Mutating a nanobody against a SiaC family protein

A phenylalanine on a target helix was the landmark of this binding site, lying between a serine-bearing helix end and a strongly acidic stretch. The target was a SiaC family regulatory phosphoprotein domain-containing protein from Gammaproteobacteria, possibly a single domain of it, and the binder was a nanobody.

Target sequence: MKFEKTQRTPLVELSPESCLIKGECYPENIAEWSGPVLESLKQTMVEADSEFKVDIELYYFNSSSAKFLFDFFEFLEGSSEEGKKIRINWRYRAEDDTMQEAGEDFQEDITACEFNLVIVEYPSEEQG

Starting nanobody: EVQLVESGGGLVQAGGSLRLSCVASGITDRLKFMAWYRQPPGNERDWVATIFSGITEYADSVKGRFTVSRDNAKNTLYLQMNSLEPEDTATYYCWDYFRDIWGQGTLVTVSS

Modelled complex:
């Protein structure tokens, strides 16, 4: 399942093995955007094997999108408590203190999933 | 067991500045998703600002004049209020989104 990147929403790619969220997230209505995304994640998790990898690489998000991320992680925590082995990689650029701090704050709350803070480097070209 | 206590309110002349504090006690983890609200005399509580980590949002009426921040080492939320106007007169409350708890408030009076 794939949710294409827009100006205000990230790329989301889902498979029985993994989830990727990449880009920026500041839609005018987070519930309208995130509802279908969360539903697709729930359906995918039913079909997933015992292991599931999540890669999150956001360059910006607003406070309403933080609410989506909390719901997203709460679902993953519940799935892990039910027996899935879930690994979350919070990927951020080394100079991005804001995304580093956000990742640290999420990591503090997440106990059932493996949560890794991963520094990434890109060429000085645009990011997408 | 978790309590929020605001402080730093007082009387200030228009154009002045105040810094409000909200100290959390009974907590072992970081303050994460917090907000400031204010209640003008005889009115309902109005949203002022929200902070999650380093990500902030402001009501239009205070944007550019108020800054919310936090100090994780002290479990303290701050609201720096500059260029105060009489319309900013209110009791200011901090709010923890996930715990759904409020402080008792601190009164700010801006005189003309």
């Amino acid at each position: 399942m794939k949710f294409e990147k827009t100006q205000r929403t990230p790329l989301v790619e889902l498979s029985p093995e993994s989830c990727l969220i990449k880009g920026e997230c500041y839609p005018e209505n987070i519930a309208e955007w995130s509802g279908p995304v969360l539903e697709s994640l729930k359906q995918t998790m039913v079909e997933a094997d015992s292991e599931f990898k999540v890669d999150i690489e956001l360059y910006y998000f607003n406070s309403s999108s933080a609410k989506f991320l909390f719901d997203f992680f709460e679902f993953l925590e519940g799935s892990s408590e039910e027996g899935k082995k879930i690994r979350i990689n919070w990927r951020y650029r080394a100079e991005d203190d804001t995304m580093q701090e956000a990742g640290e704050d999420f990591q503090e709350d997440i106990t059932a999933c493996e949560f890794n803070l991963v520094i990434v480097e890109y060429p000085s070209e645009e990011q997408g | 067991e978790v309590q929020l206590v605001e402080s730093g309110g007082g009387l200030v002349q228009a154009g002045g500045s105040l810094r409000l504090s909200c100290v959390a006690s009974g907590i072992t983890d970081r303050l994460k998703f917090m907000a400031w609200y204010r209640q003008p005399p005889g009115n309902e509580r109005d949203w002022v600002a929200t902070i999650f980590s380093g990500i902030t949002e402001y009501a239009d009426s205070v944007k550019g004049r108020f800054t919310v921040s936090r100090d994780n080492a002290k479990n303290t939320l701050y609201l720096q209020m500059n260029s105060l106007e009489p319309e900013d007169t209110a009791t200011y409350y901090c709010w923890d989104y996930f715990r759904d708890i409020w402080g008792q408030g601190t009164l700010v009076t801006v005189s003309s």

All structures and changes in binding were estimated by a computational model, and none was measured. Residues are numbered sequentially along each chain, without an antibody numbering scheme. Every mutation was made in the nanobody, and each mutant was compared with the template, the best design up to that point.

1. E57Y had a negative predicted effect. In CDR2, Glu57 had rested against the target's Ser63 and hydrogen-bonded to it, whereas the tyrosine mutant could not be placed reliably. A bulky ring may have been a poor substitute for a carboxylate beside this small polar residue.

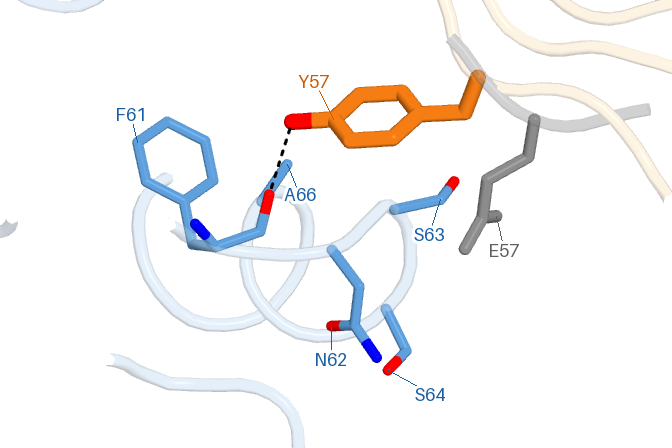
E57Y near target Phe61, Asn62 and Ser63, with the old side chain gray, the new one orange and target residues blue. The close-ups each come from a single predicted structure, whose polar contacts are dashed; the text goes by what most predictions agree on, which may be fewer bonds.

2. K32T+F52Y+Y97R+F98W was far inferior by the score. Lys32 in CDR1 had formed salt bridges with target Glu108 and Asp109, and Phe52 in CDR2 had nestled among target Phe61, Ala66, Phe70 and Phe106. In CDR3, Tyr97 and Phe98 had covered target Lys67 and Phe70, respectively. No dependable complex emerged, and the loss could not be assigned to one mutation.

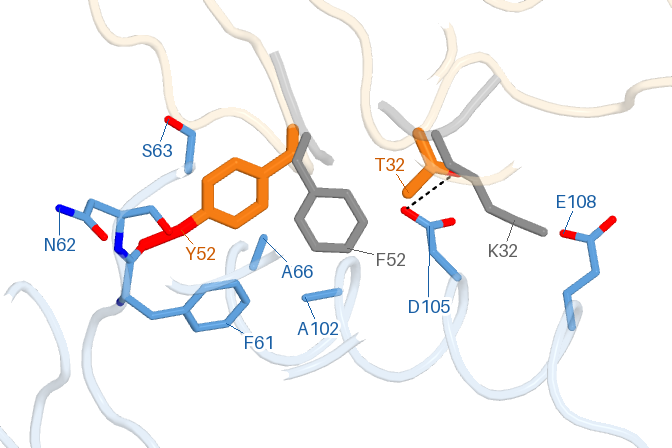
F52Y and K32T near target Phe61, Ala66, Asp105 and Glu108.

3. For S53L, the predicted effect was negative. Ser53 in CDR2 had touched target Glu101 and Ala102 and hydrogen-bonded to Asp105. Leucine cannot make that side-chain bond, which may have mattered in this template, although the mutant's binding mode was too uncertain to tell.

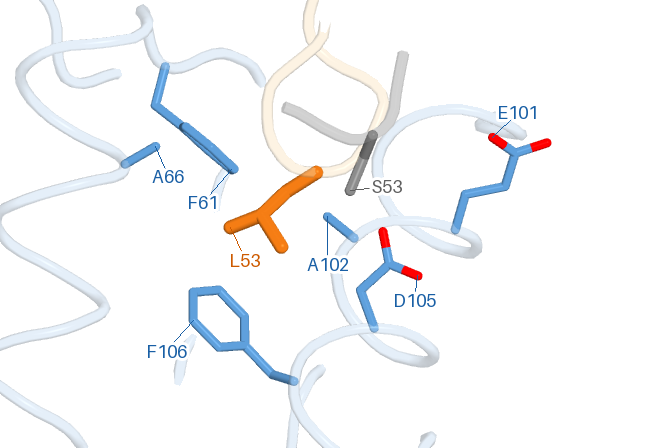
S53L near target Glu101, Ala102 and Asp105.

4. E57F scored as inferior to the template. Phenylalanine removed the group that had hydrogen-bonded to target Ser63, and the model found no convincing arrangement. Together with the tyrosine result, this suggested that position 57 was ill suited to an aromatic ring.

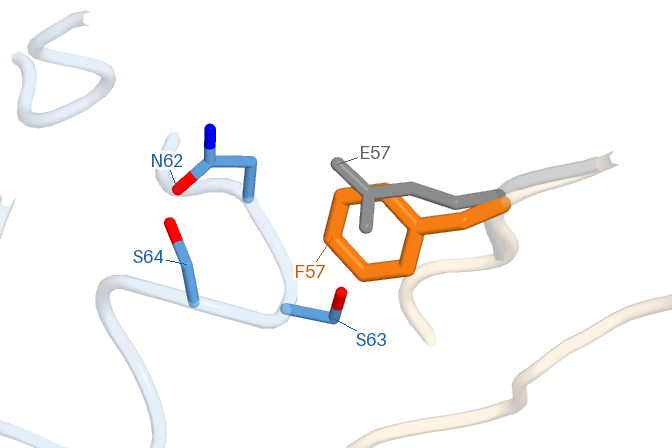
E57F, laid onto the earlier design's pose, near target Asn62, Ser63 and Ser64.

5. F33L+S53L+G54R+E57D had a positive predicted effect and became the template. Leu33 in CDR1 kept the phenylalanine's contacts with target Ser63, Lys67 and Phe70, while Leu53 lay against Glu101, Ala102 and Asp105. Where Gly54 had only grazed target Glu101, arginine formed a salt bridge and also reached Thr98. The shorter Asp57 hydrogen-bonded to target Asn62 and made a backbone hydrogen bond with Ser63.

In CDR1, Arg30 gained bonds to target Asp109 and the Asp105 backbone, while Lys32 lost Glu108. The added charge pair plausibly helped, but no mutation was isolated as the cause. Since S53L alone had been unfavorable, its effect either depended on its neighbors or was outweighed by them.

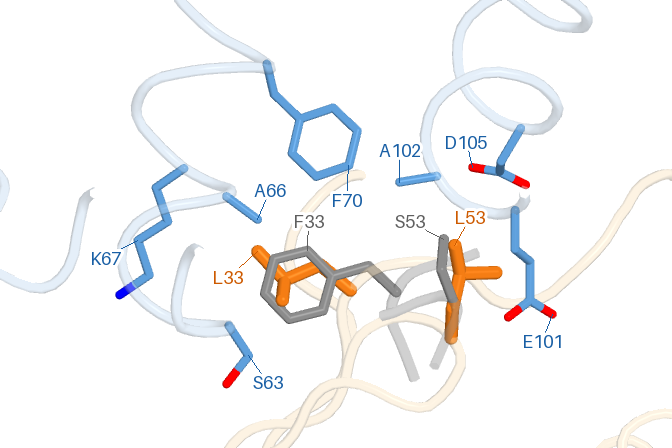
F33L and S53L near target Lys67, Phe70, Glu101 and Asp105.

6. The predicted effect of I55Y was strongly negative. Ile55 in CDR2 had fitted among target Phe61, Asn62, Ser63 and Thr98. The tyrosine mutant had no trustworthy pose, perhaps because a long, rigid ring could not occupy the space that suited a compact branched side chain.

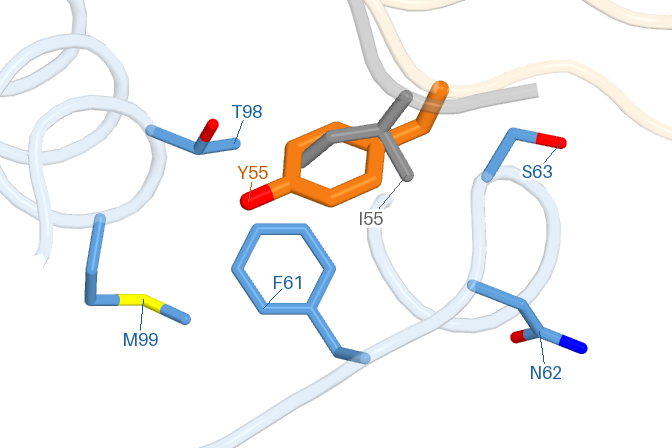
I55Y near target Phe61, Asn62, Ser63 and Thr98.

7. R30G+T56I+D57E+F98L was inferior by the score. Glycine gave up Arg30's salt bridges to target Asp105, Glu108 and Asp109. Ile56 in CDR2 made no lasting contact where threonine had brushed target Ser63, and Glu57 bonded to Ser63 but lost Asn62. Leu98 touched target Lys67 as well as Phe70. The nanobody also shifted, moving Leu53 toward target Phe70 and Phe106. The lost salt bridges were a plausible cause, though the combination could not establish it.

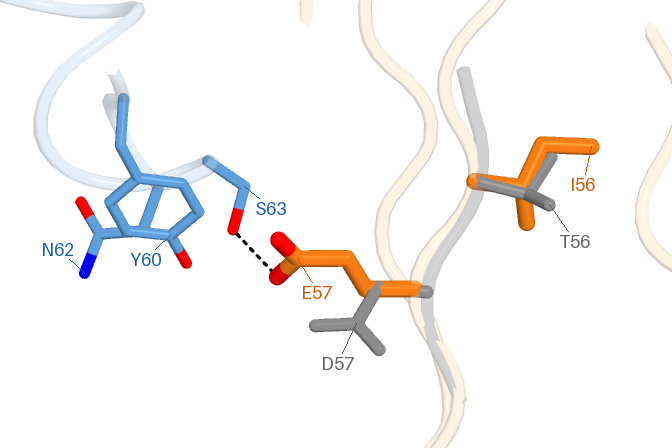
D57E and T56I near target Tyr60, Asn62 and Ser63, with the old binder laid onto the new pose.

8. K32R+L33M+T50Q+F52V produced a large negative predicted effect and no credible complex. Lys32 had paired with target Asp109, Leu33 had touched Ser63, Lys67 and Phe70, and Thr50 in CDR2 had made a backbone hydrogen bond with Ser63. Valine probably could not fill the hydrophobic space that Phe52 had occupied, but the other mutations may also have contributed.

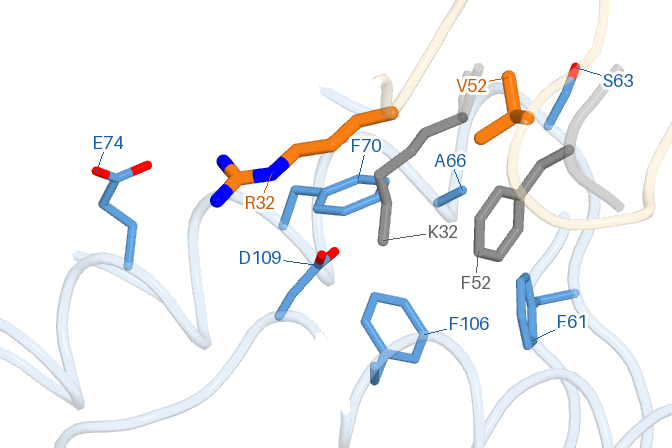
F52V and K32R near target Phe61, Phe70, Phe106 and Asp109.

9. By the score, D57N was far inferior. Asp57 had hydrogen-bonded with target Asn62 and Ser63, and its nearly identical but neutral replacement left the pose unresolved. The carboxylate itself therefore seemed important. The first turn of a helix, where Ser63 lies, often favors a negatively charged hydrogen-bond acceptor.

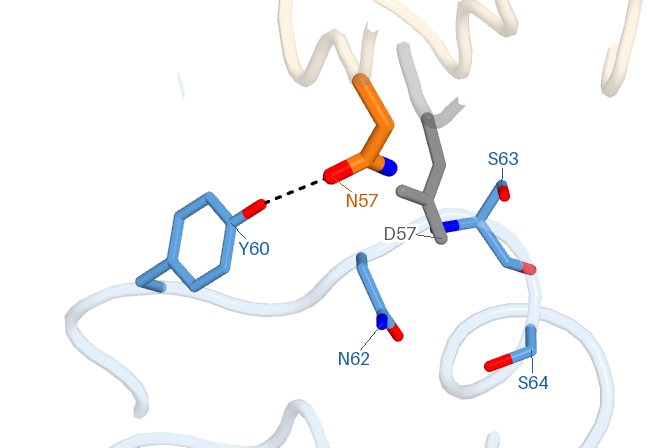
D57N near target Asn62, Ser63 and Ser64.

10. F98L on its own gave a positive predicted effect and was carried forward. Leucine, like phenylalanine, leaned on target Phe70, so that contact did not require a second ring. Elsewhere, Leu33 reached target Ala66, and Asp57 exchanged its hydrogen bond to Asn62 for bonds to the side chain and backbone of Ser63. The smaller residue may have let the nanobody settle more closely.

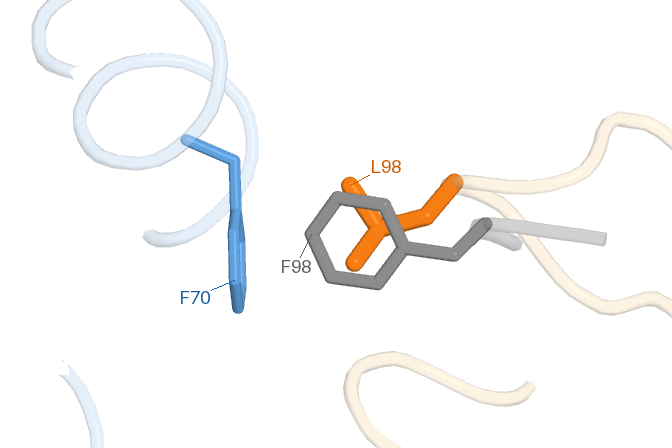
F98L beside target Phe70.

11. D29R+R54L+D57E+Y97D ranked as far inferior and could not be positioned with confidence. Replacing Asp29 in CDR1 removed a likely repulsion from target Asp109. However, Leu54 could not keep arginine's salt bridge to target Glu101, Glu57 lengthened the side chain bonded to Ser63, and Asp97 put an acid where tyrosine had hydrogen-bonded to target Asp71. Their separate effects remained unknown.

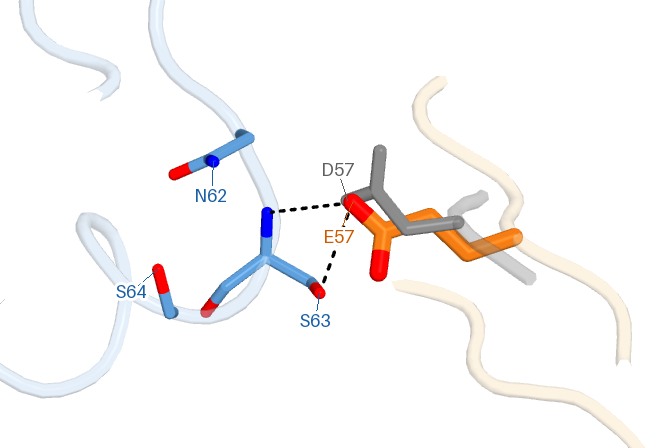
D57E near target Asn62, Ser63 and Ser64.

12. R30G alone had a negative predicted effect. Arginine had bridged target Asp105, Glu108 and Asp109 and hydrogen-bonded to the Asp105 backbone, whereas glycine held no steady contact. This supported the reading of mutant 7, that the acidic helix favored a long, positively charged partner.

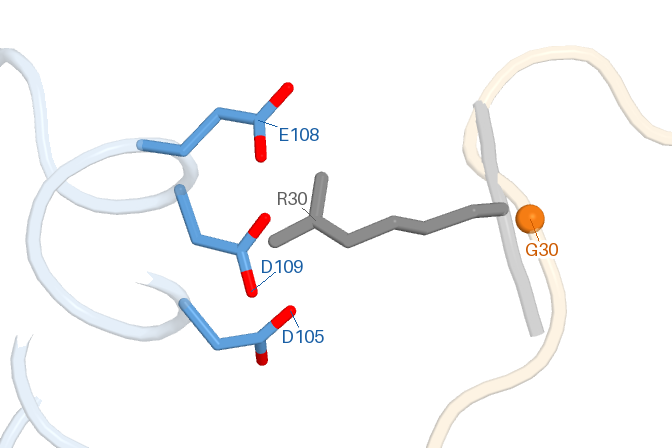
R30G near target Asp105, Glu108 and Asp109.

13. I55T was inferior by a wide margin. Threonine maintained none of isoleucine's packing against target Phe61, Asn62, Ser63 and Thr98, and nearby Asp57 lost its hydrogen bonds to Ser63. With both a larger and a smaller, more polar residue disfavored, position 55 appeared to need a closely fitting hydrophobic side chain.

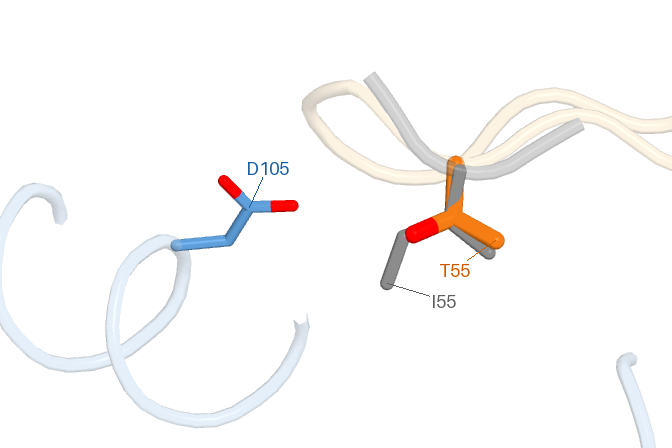
I55T with target Asp105, the old binder being laid onto the new pose.

14. For D29L+K32Y+W95E+L98M, the predicted effect was strongly negative. Asp29 had sat near the like charge of target Asp109, and Lys32 had formed salt bridges with Asp105 and Asp109. In CDR3, Trp95 had skimmed target Lys67 and Leu98 had rested on Phe70. Losing the lysine's charge may have been costly, but without a reliable pose or single mutants this stayed conjecture.

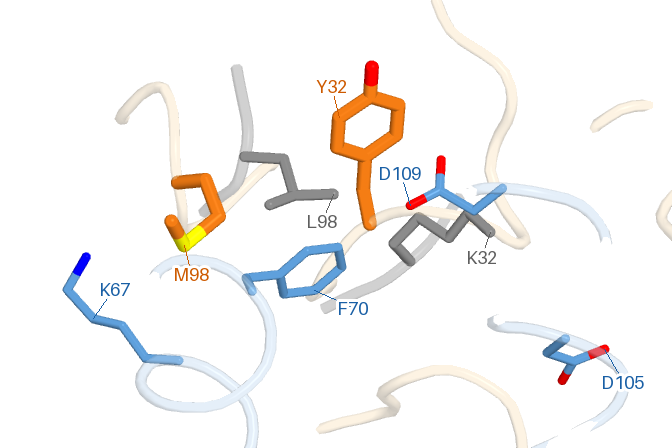
K32Y and L98M near target Lys67, Phe70, Asp105 and Asp109.

15. F52W was essentially neutral by the score, and the template was retained. Tryptophan kept the contacts with target Phe61, Ala66, Phe70 and Phe106, reached Ala102 and hydrogen-bonded to Asp105. Meanwhile, Leu33 lost target Ala66, and Asp57 switched its hydrogen bonds from Ser63 to Asn62. The larger ring was accommodated, but gains and losses apparently canceled.

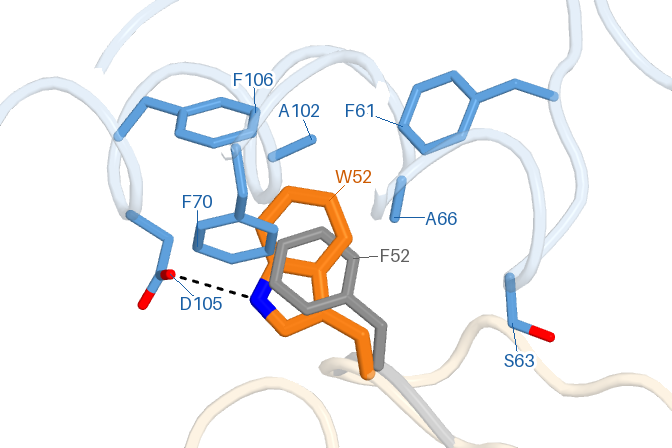
F52W near target Phe61, Phe70, Asp105 and Phe106.

16. T56I had a large positive predicted effect and became the template. Threonine had hardly reached target Ser63, isoleucine made no persistent contact, and Tyr97 lost its hydrogen bond to target Asp71. The contacts thus did not explain the gain. An influence on the shape of CDR2 was possible, though the same mutation had not rescued mutant 7.

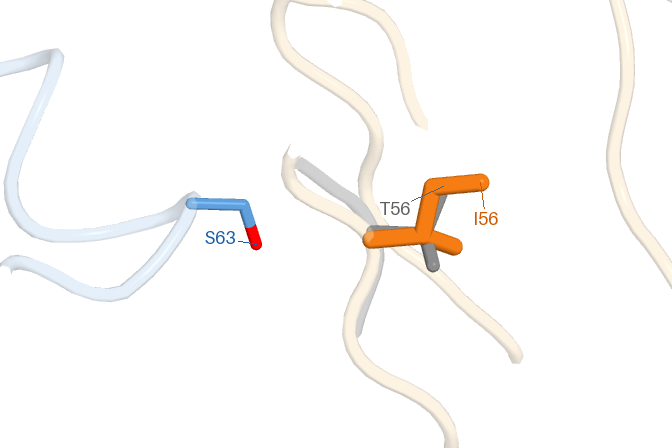
T56I near target Ser63.

The best design carried F33L+S53L+G54R+T56I+E57D+F98L. It was far superior to the starting nanobody by the score, and its interface was predicted with confidence.

Final nanobody: EVQLVESGGGLVQAGGSLRLSCVASGITDRLKLMAWYRQPPGNERDWVATIFLRIIDYADSVKGRFTVSRDNAKNTLYLQMNSLEPEDTATYYCWDYLRDIWGQGTLVTVSS

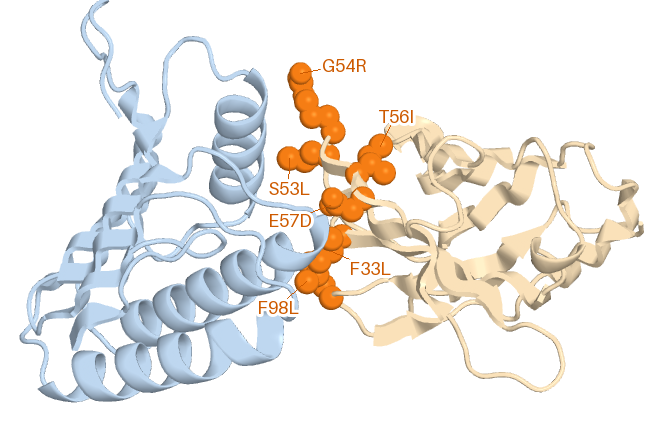
The final complex, with the target pale blue, the nanobody pale orange and side chains that differ from the start shown as orange spheres.

Overall, the predictions favored a hydrophobic center with charged residues on either side. At the center, nanobody position 52 suited phenylalanine or tryptophan against target Phe61, Ala66, Phe70 and Phe106. Ile55 fitted beside target Phe61 and Thr98, and leucine was preferred to phenylalanine at position 98, against target Phe70. On one side, Asp57 supplied a carboxylate to target Ser63. On the other, Arg30 met the acidic target Asp105, Glu108 and Asp109, accompanied by Lys32 at Asp109 and Arg54 at Glu101, although these last two were never tested singly. Isoleucine was favored at position 56 despite lacking a steady contact.

The changes to avoid, according to the predictions, were aromatic or neutral amide residues at position 57, tyrosine or threonine at position 55, and removal of the arginine side chain at position 30.